Engineer: The target is mannose-binding protein from the shrimp Penaeus vannamei, or possibly one domain of it.

Target sequence: MKVLLFLTVVAVALGDDDVVDEDRGDSEYHFAWLHDGGRTYDWQGANSYCSSLGRGWKGISIETREENDFVTDVIEHHELPWVWTGGQRRGRDFVWPSGARFVGLNWSHTGGKKQPQPDNREQGGENCVAVLNDFYDDGVRWHDIACHHEKSIICERDD

Starting binder, a 76-residue minibinder: MSEEERKKRRAQILFGGMSAKEVVKNNGVSLEDFKGWLERRLEKIRANKNKTEKQELREEALEELLEEAEEEEKKQ

Backbone model:
Amino acid sequence: MKVLLFLTVVAVALGDDDVVDEDRGDSEYHFAWLHDGGRTYDWQGANSYCSSLGRGWKGISIETREENDFVTDVIEHHELPWVWTGGQRRGRDFVWPSGARFVGLNWSHTGGKKQPQPDNREQGGENCVAVLNDFYDDGVRWHDIACHHEKSIICERDD
Amino acid sequence: MSEEERKKRRAQILFGGMSAKEVVKNNGVSLEDFKGWLERRLEKIRANKNKTEKQELREEALEELLEEAEEEEKKQ
């Protein structure tokens, strides 16, 4: 087969197997920054990117301490400042796209306290969950961030 | 180094090649906090005596961003 298809096939040949950066048995992961030239997105755009990868792909749901340790290792290994998750505030509660119970395993206790609550009718713009890499000298921690901020994302698909 | 090459380096660190000014504006963080983060990352990467070429490129990009942050700080 001719090499002429090399450029176009590579761009189109990101199928299910080529999409998976890490397989941990229970879940498969895609690290957007390895595939999109370092592009960033607001929270909705980042999660739409995950959905575009194919059936079952969505922003990561960090459901266990072990998964949180894995995400921590990924962020440290790639020296990322931050990534989006699939987590968002819905009303007073946070939810995961997996539907699993949201347990705040790794909230920062220092970095997210810088500003008071927003106006009297709306929560502030900090309704989306990101993982920040020691940005506030607080280790790798979850923060609620304004959803219009731009970051890359970790995508997850359950087996 | 060309601006395009600088943007590629930043894309590995800040996704999408944001300048220091863009990072603080787009992410609602203070310049002081961003500068501190850059300094801590630089300290860590500089301690690695066996850096790959990719890691050396990251170090250069972090240094450029720190210089930008310091320049922005002077404008305040």
């Amino acid at each position: 087969m001719k090499v002429l298809l090399f450029l176009t096939v590579v761009a189109v040949a990101l199928g299910d197997d080529d999409v998976v950066d890490e397989d941990r048995g229970d879940s498969e992961y895609h690290f957007a920054w390895l595939h999109d030239g370092g592009r960033t997105y607001d929270w909705q755009g980042a999660n739409s990117y995950c959905s575009s990868l194919g059936r079952g792909w969505k922003g990561i749901s960090i459901e266990t301490r072990e998964e949180n340790d894995f995400v921590t290792d990924v962020i440290e290994h790639h020296e990322l400042p931050w990534v989006w998750t699939g987590g968002q505030r819905r009303g007073r509660d946070f939810v995961w796209p997996s539907g699993a119970r949201f347990v705040g395993l790794n909230w920062s206790h220092t970095g997210g306290k810088k500003q008071p609550q927003p106006d009297n009718r709306e929560q502030g713009g900090e309704n989306c969950v990101a993982v920040l890499n020691d940005f506030y000298d607080d280790g790798v921690r979850w923060h609620d961030i304004a959803c219009h901020h731009e970051k890359s994302i970790i995508c997850e698909r359950d087996d | 180094m060309s601006e395009e090459e600088r943007k590629k380096r930043r894309a590995q660190i800040l996704f999408g090649g944001m300048s220091a000014k863009e990072v603080v504006k787009n992410n609602g963080v203070s310049l002081e906090d961003f500068k501190g983060w850059l300094e801590r990352r630089l300290e860590k990467i500089r301690a690695n005596k066996n850096k790959t070429e990719k890691q050396e490129l990251r170090e250069e990009a972090l240094e450029e961003l720190l210089e930008e942050a310091e320049e922005e700080e002077k404008k305040q």

What does the site look like?

Analyst: It is mostly loops. The target offers nonpolar surface at P81, W82 and F135, acidic side chains at E79, D134 and D137, and hydrogen-bonding groups from H149 to K151. All structures and binding effects here are computed by a model, and none is measured.

Engineer: The first variant of the binder is N26S+V29L. N26 grazes target H149 and E150, and V29 rests on target F135. Is the prediction stronger, weaker or no change?

Analyst: Essentially no change, so the start remains the parent sequence, the one that new swaps are made on. The longer L29 reaches target W82 as well as F135, but binder D33 and R40 lose contacts with F135, which may cancel the gain.

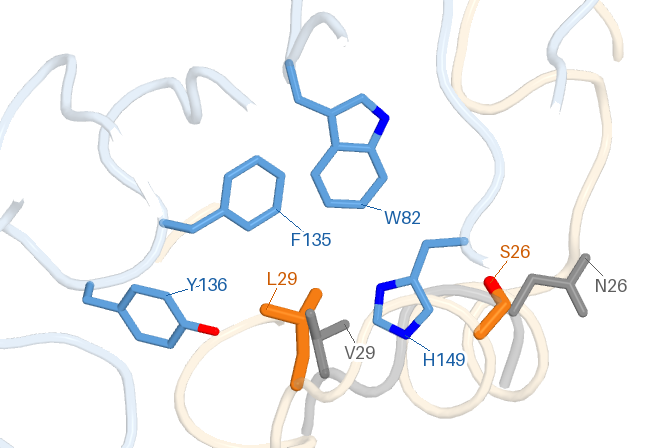
N26S+V29L near target W82, F135 and H149, with old side chains gray, new ones orange and target residues blue. Dashes in these pictures mark polar contacts in a single prediction; the text goes by what most predictions agree on, which may be fewer bonds.

Engineer: Next is L14Y+R41M. L14, in a loop, has no stable contact, and R41 skims target E76, N133 and D134. Does this undermine the parent sequence?

Analyst: No, it is predicted to build on it, and both swaps carry forward. Y14 lies against target L80, M41 brushes target E79, and binder R58 gains a salt bridge to E79. The ring plausibly covers unused nonpolar surface, though either swap could contribute.

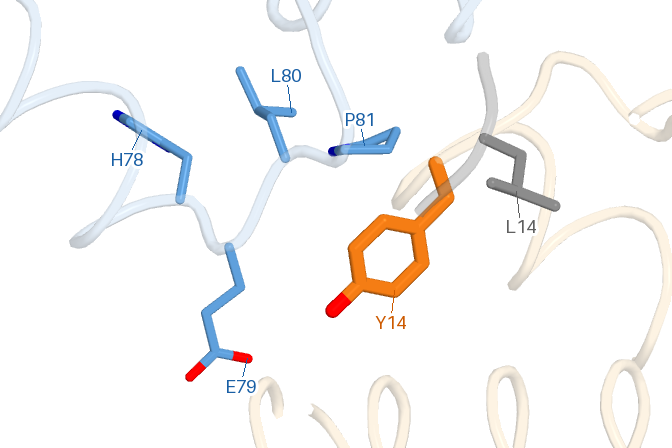
L14Y beside target H78, E79, L80 and P81.

Engineer: In helix 3, D33 touches target F135 and Y136, while W37 covers target P81 and F135 and hydrogen-bonds to the N133 backbone. Is D33Y+W37I likely to harm binding?

Analyst: Yes, likely very harmful. The model finds no reliable placement for the binder. Isoleucine lacks tryptophan's broad ring and hydrogen-bond donor, which may explain it.

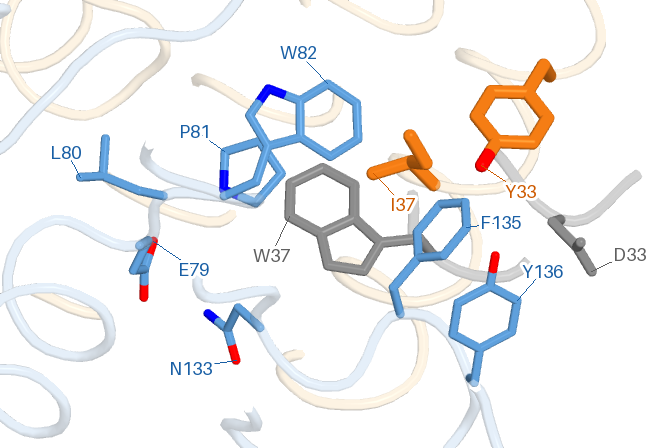
D33Y+W37I with target P81, N133, F135 and Y136.

Engineer: I13 has no lasting contact, and Y14 sits on target L80. Does I13M+Y14H enhance binding?

Analyst: Yes, predicted binding improves, and this becomes the parent sequence. H14 touches target W33, L80 and P81 and hydrogen-bonds to the H78 backbone. M13 makes no steady contact, so the compact, polar ring is the likelier cause.

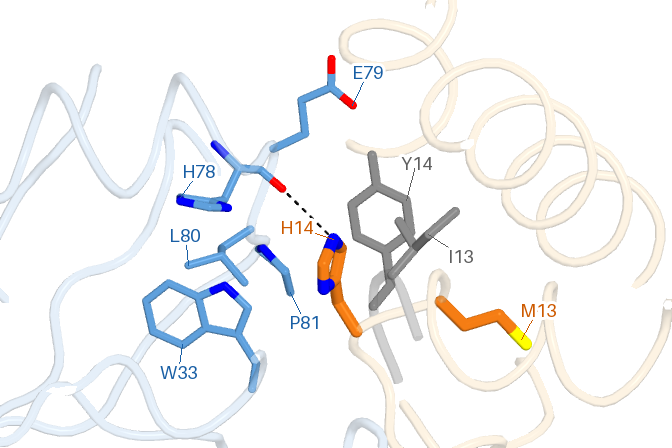
I13M+Y14H near target W33, H78, L80 and P81.

Engineer: G28 just grazes target H149. R40 forms salt bridges with target D134 and D137 and hydrogen-bonds to the D134 and F135 backbone. Is G28K+R40L stronger than the parent sequence?

Analyst: No, it is predicted to be far weaker, with no dependable binding position. Leucine cannot supply the positive charge that this acidic loop probably needs.

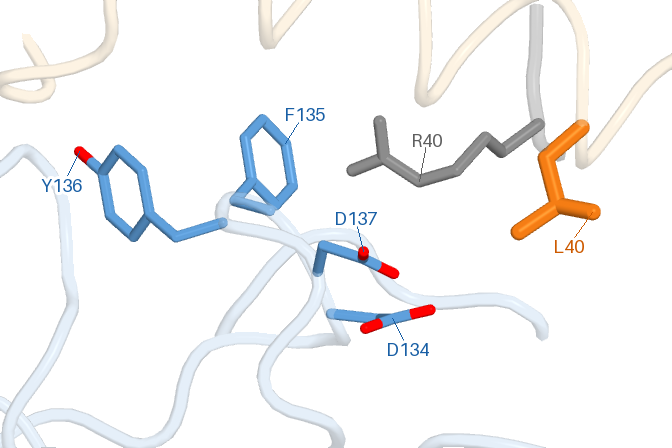
R40L beside target D134, F135 and D137.

Engineer: G28Q+R40M replaces the same glycine and salt-bridging arginine. Stronger, weaker or unchanged?

Analyst: Much weaker in the prediction. Q28 gains a hydrogen bond to target H149, but M40 merely leans on target D134. Methionine is long and flexible like arginine, so the missing charge and donors look responsible.

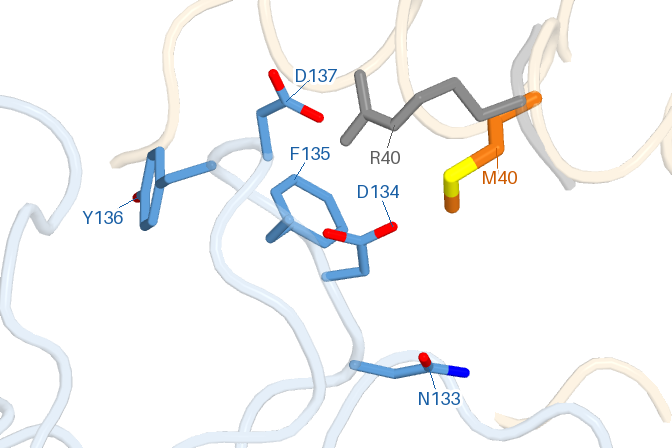
R40M with target D134, F135 and D137.

Engineer: N27, in helix 2, lies on target W82 and hydrogen-bonds with H149, E150 and K151. F34 contacts target F135. Does N27T+F34A undercut the parent sequence?

Analyst: Yes, severely, by the model's estimate. T27 keeps target W82 and H149 but loses the bonds to E150 and K151, and A34 hardly reaches F135. Either loss could matter.

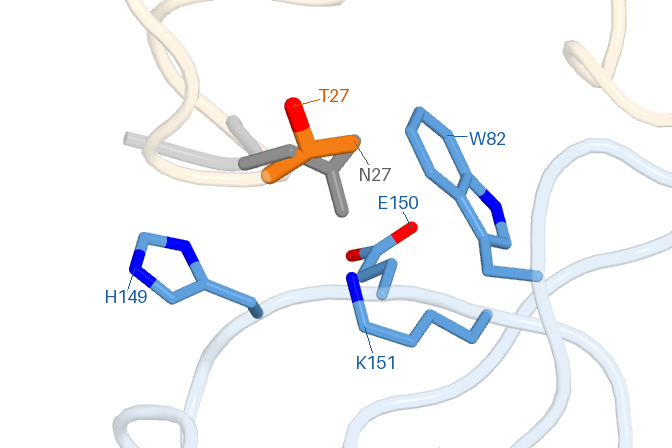
N27T near target W82, H149, E150 and K151.

Engineer: A11 skims target G37, and G16 shares a backbone hydrogen bond with target G38. Is A11T+G16T likely to hurt?

Analyst: No, it is likely neutral, and the parent sequence stays. T11 settles against target G37, and T16 trades the hydrogen bond for contact with G38. This edge seems tolerant.

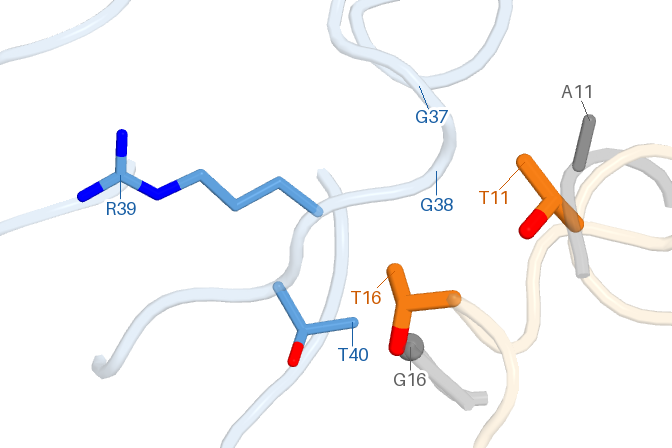
A11T+G16T beside target G37 and G38.

Engineer: F15 rests on target P81 and W82, and N27 bonds to the target's H149 to K151 stretch. Does F15G+N27G improve binding?

Analyst: No, modelled binding falls sharply. The glycines make backbone hydrogen bonds, to target H78 and K151 respectively, but neither covers W82. Backbone bonds apparently cannot make up for the missing side chains.

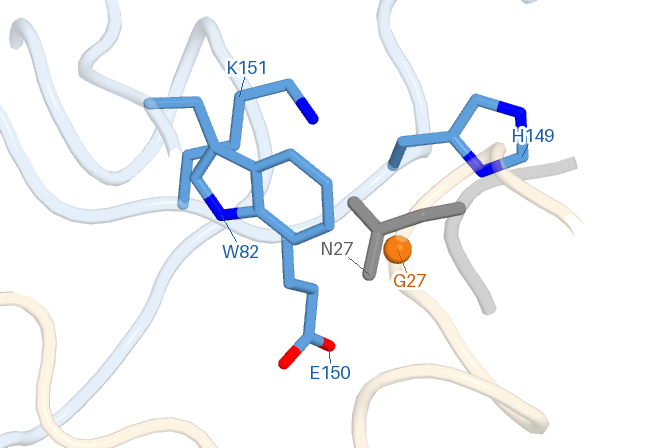
N27G with target W82, H149, E150 and K151.

Engineer: N27T+W37I changes the binder's contacts with target W82 and K151 at one position, and P81 and F135 at the other. Is it a stronger binder?

Analyst: No, it is expected to be far weaker, and its placement is uncertain. Both swaps appear in earlier poor variants, so their shares cannot be separated.

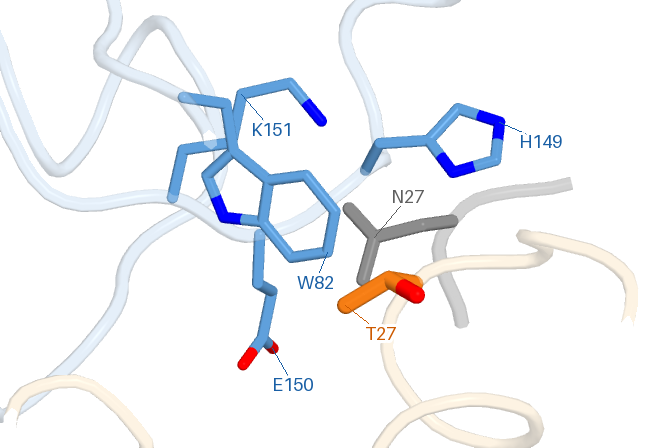
N27T near target W82, H149 and K151.

Engineer: H14 touches target W33, H78, L80 and P81, and N27 has its bonds beside target W82. Does H14T+N27Y sort as stronger, weaker or unchanged?

Analyst: Far weaker, as computed. T14 holds no stable contact, probably being too short. Y27 lies on target W82 and E150 but makes none of the asparagine's hydrogen bonds.

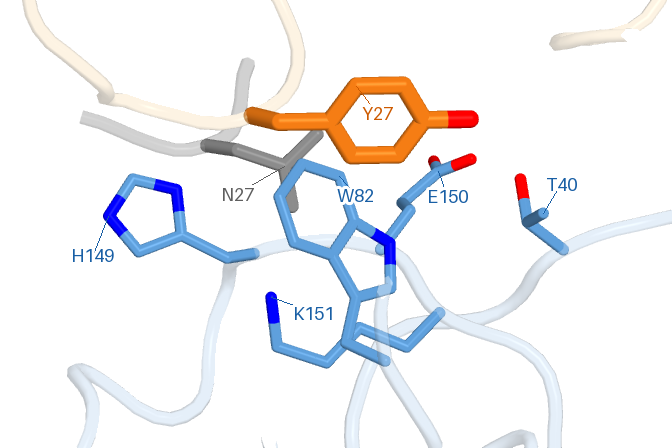
N27Y beside target W82, E150 and K151.

Engineer: E32 has no steady partner, while R40 pairs with target D134 and D137. Does E32W+R40L undermine the parent sequence?

Analyst: Yes, the predicted loss is large. W32 finds no partner either, and L40 only brushes target D134. Binder M41 and I45 also slip off target E79, suggesting that the arginine helps seat helix 3.

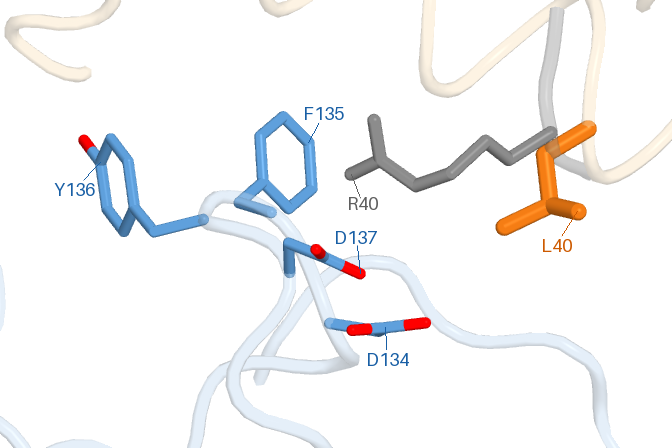
R40L with target D134, F135 and D137.

Engineer: E32I+D33L changes that same free glutamate and the aspartate against target F135 and Y136. Is harm likely?

Analyst: Yes, it is likely harmful. I32 stays out of contact, L33 keeps only target Y136, and binder R40 loses its salt bridge to target D137. The aspartate may help position that arginine.

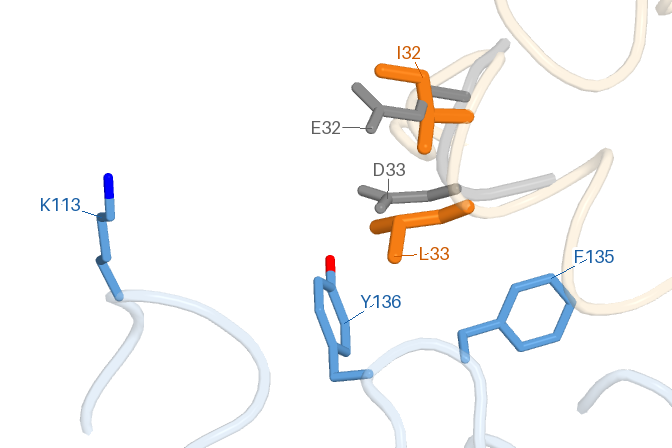
E32I+D33L near target K113, F135 and Y136.

Engineer: D33Q+W37N puts amides in place of both residues, which flank target F135. Does it enhance binding?

Analyst: No, predicted binding drops steeply, and no convincing complex emerges. Asparagine can donate a hydrogen bond, but is probably too small and polar to cover target P81 and F135.

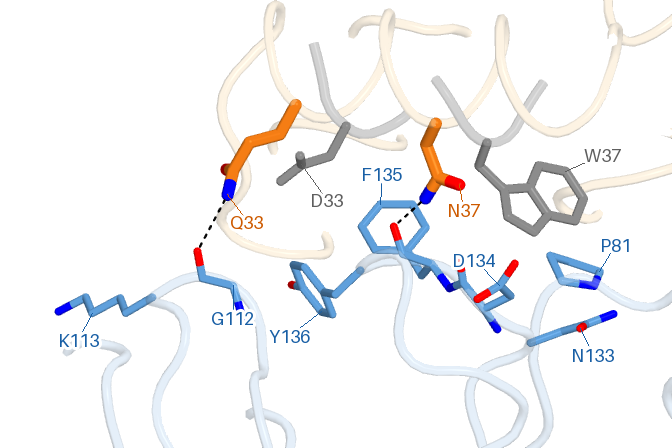
D33Q+W37N with target P81, N133, F135 and Y136.

Engineer: V23 touches target W82, and W37 spans target P81 and F135. Is V23K+W37V stronger than the parent sequence?

Analyst: No, the model makes it far weaker and cannot place it with confidence. Valine probably leaves a gap, and lysine brings charge to a nonpolar contact.

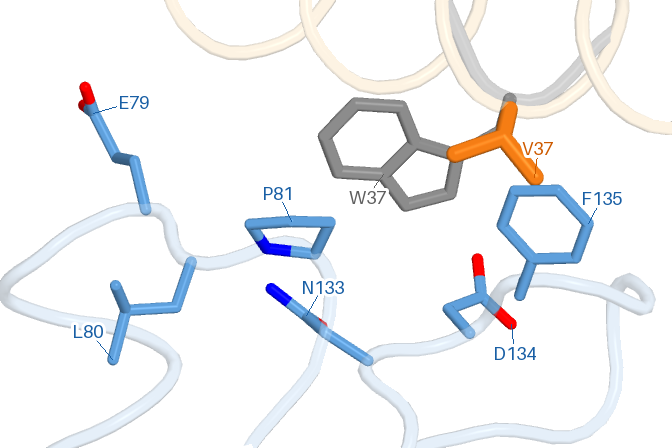
W37V laid onto the earlier design's pose, near target L80, P81 and F135.

Engineer: F15M+N27Y replaces the ring on target P81 and W82 and the amide by target K151. Stronger, weaker or no change?

Analyst: Weaker, by prediction. M15 preserves both contacts. Y27 bonds to the target's E150 backbone but not to H149 or K151, and binder V23 leaves target W82, perhaps crowded out by the tyrosine.

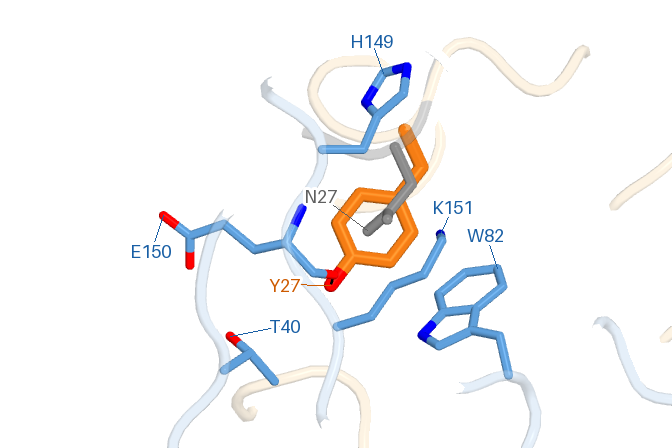
N27Y near target W82, H149, E150 and K151.

Engineer: V29 sits on target F135, and R40 bridges target D134 and D137. Does V29E+R40Y undercut the parent sequence?

Analyst: Yes, heavily in the model, which gives no trustworthy arrangement. Tyrosine cannot form the salt bridges, and glutamate puts charge against a nonpolar ring. Both may contribute.

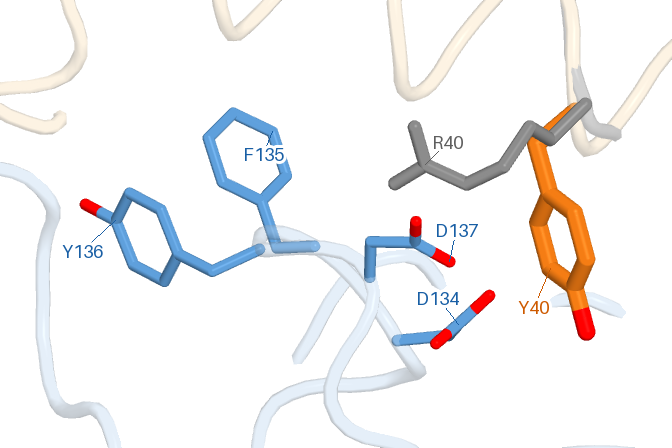
R40Y laid onto the earlier design's pose, beside target D134, F135 and D137.

Engineer: N27 touches target W82 and bonds with H149, E150 and K151, and F34 meets target F135. Is N27Q+F34L likely to be harmful?

Analyst: No, it is likely beneficial, and becomes the parent sequence. Q27 and L34 keep all those contacts. Binder N26 now lies against target E150 and bonds to its backbone, while binder G16 loses its bond to target G38. The longer amide may let helix 2 settle better, but neither swap is isolated.

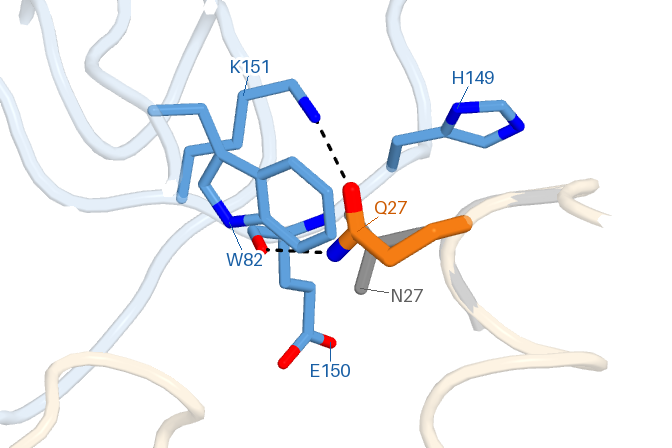
N27Q with target W82, H149, E150 and K151.

Engineer: M13 grazes target P81, and Q27 holds the bonds along target H149 to K151. Does M13E+Q27Y enhance binding?

Analyst: No, it reduces predicted binding. E13 still only grazes target P81. Y27 contacts target W82, H149 and E150 but drops the bonds to H149 and K151, and binder V23 and N26 lose contacts. A bulky ring again seems a poor substitute for the amide.

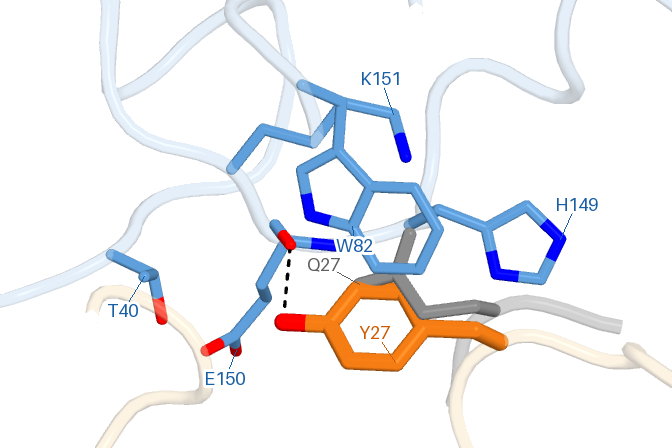
Q27Y beside target W82, H149, E150 and K151.

Engineer: Which design comes out best overall?

Analyst: The one carrying I13M+L14H+N27Q+F34L+R41M relative to the start. It is predicted to bind far better, with a confidently modelled interface.

Final sequence: MSEEERKKRRAQMHFGGMSAKEVVKNQGVSLEDLKGWLERMLEKIRANKNKTEKQELREEALEELLEEAEEEEKKQ

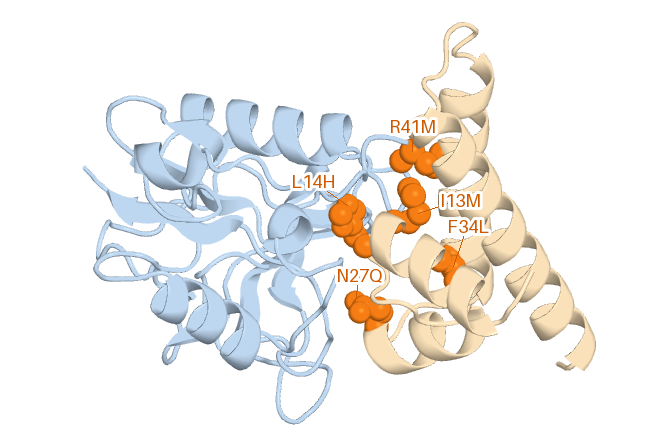
The final complex, with the target pale blue, the binder pale orange and side chains that differ from the start as orange spheres.

Engineer: So what does this target want from a binder?

Analyst: Swaps come in pairs, so each position's role is an inference. The predictions favor arginine at binder position 40 for target D134 and D137, tryptophan at 37 across target L80, P81 and F135, and an amide at 27 for target W82 and H149 to K151.

Around those, they favor histidine at binder position 14 against target W33 and L80, nonpolar side chains at 15 and 23 on target W82, and aspartate at 33 with nonpolar 29 and 34 around target F135. Binder M41, I45 and R58 meet target E79. They disfavor removing the charge at 40, shrinking 37, or putting glycine, threonine or tyrosine at 27.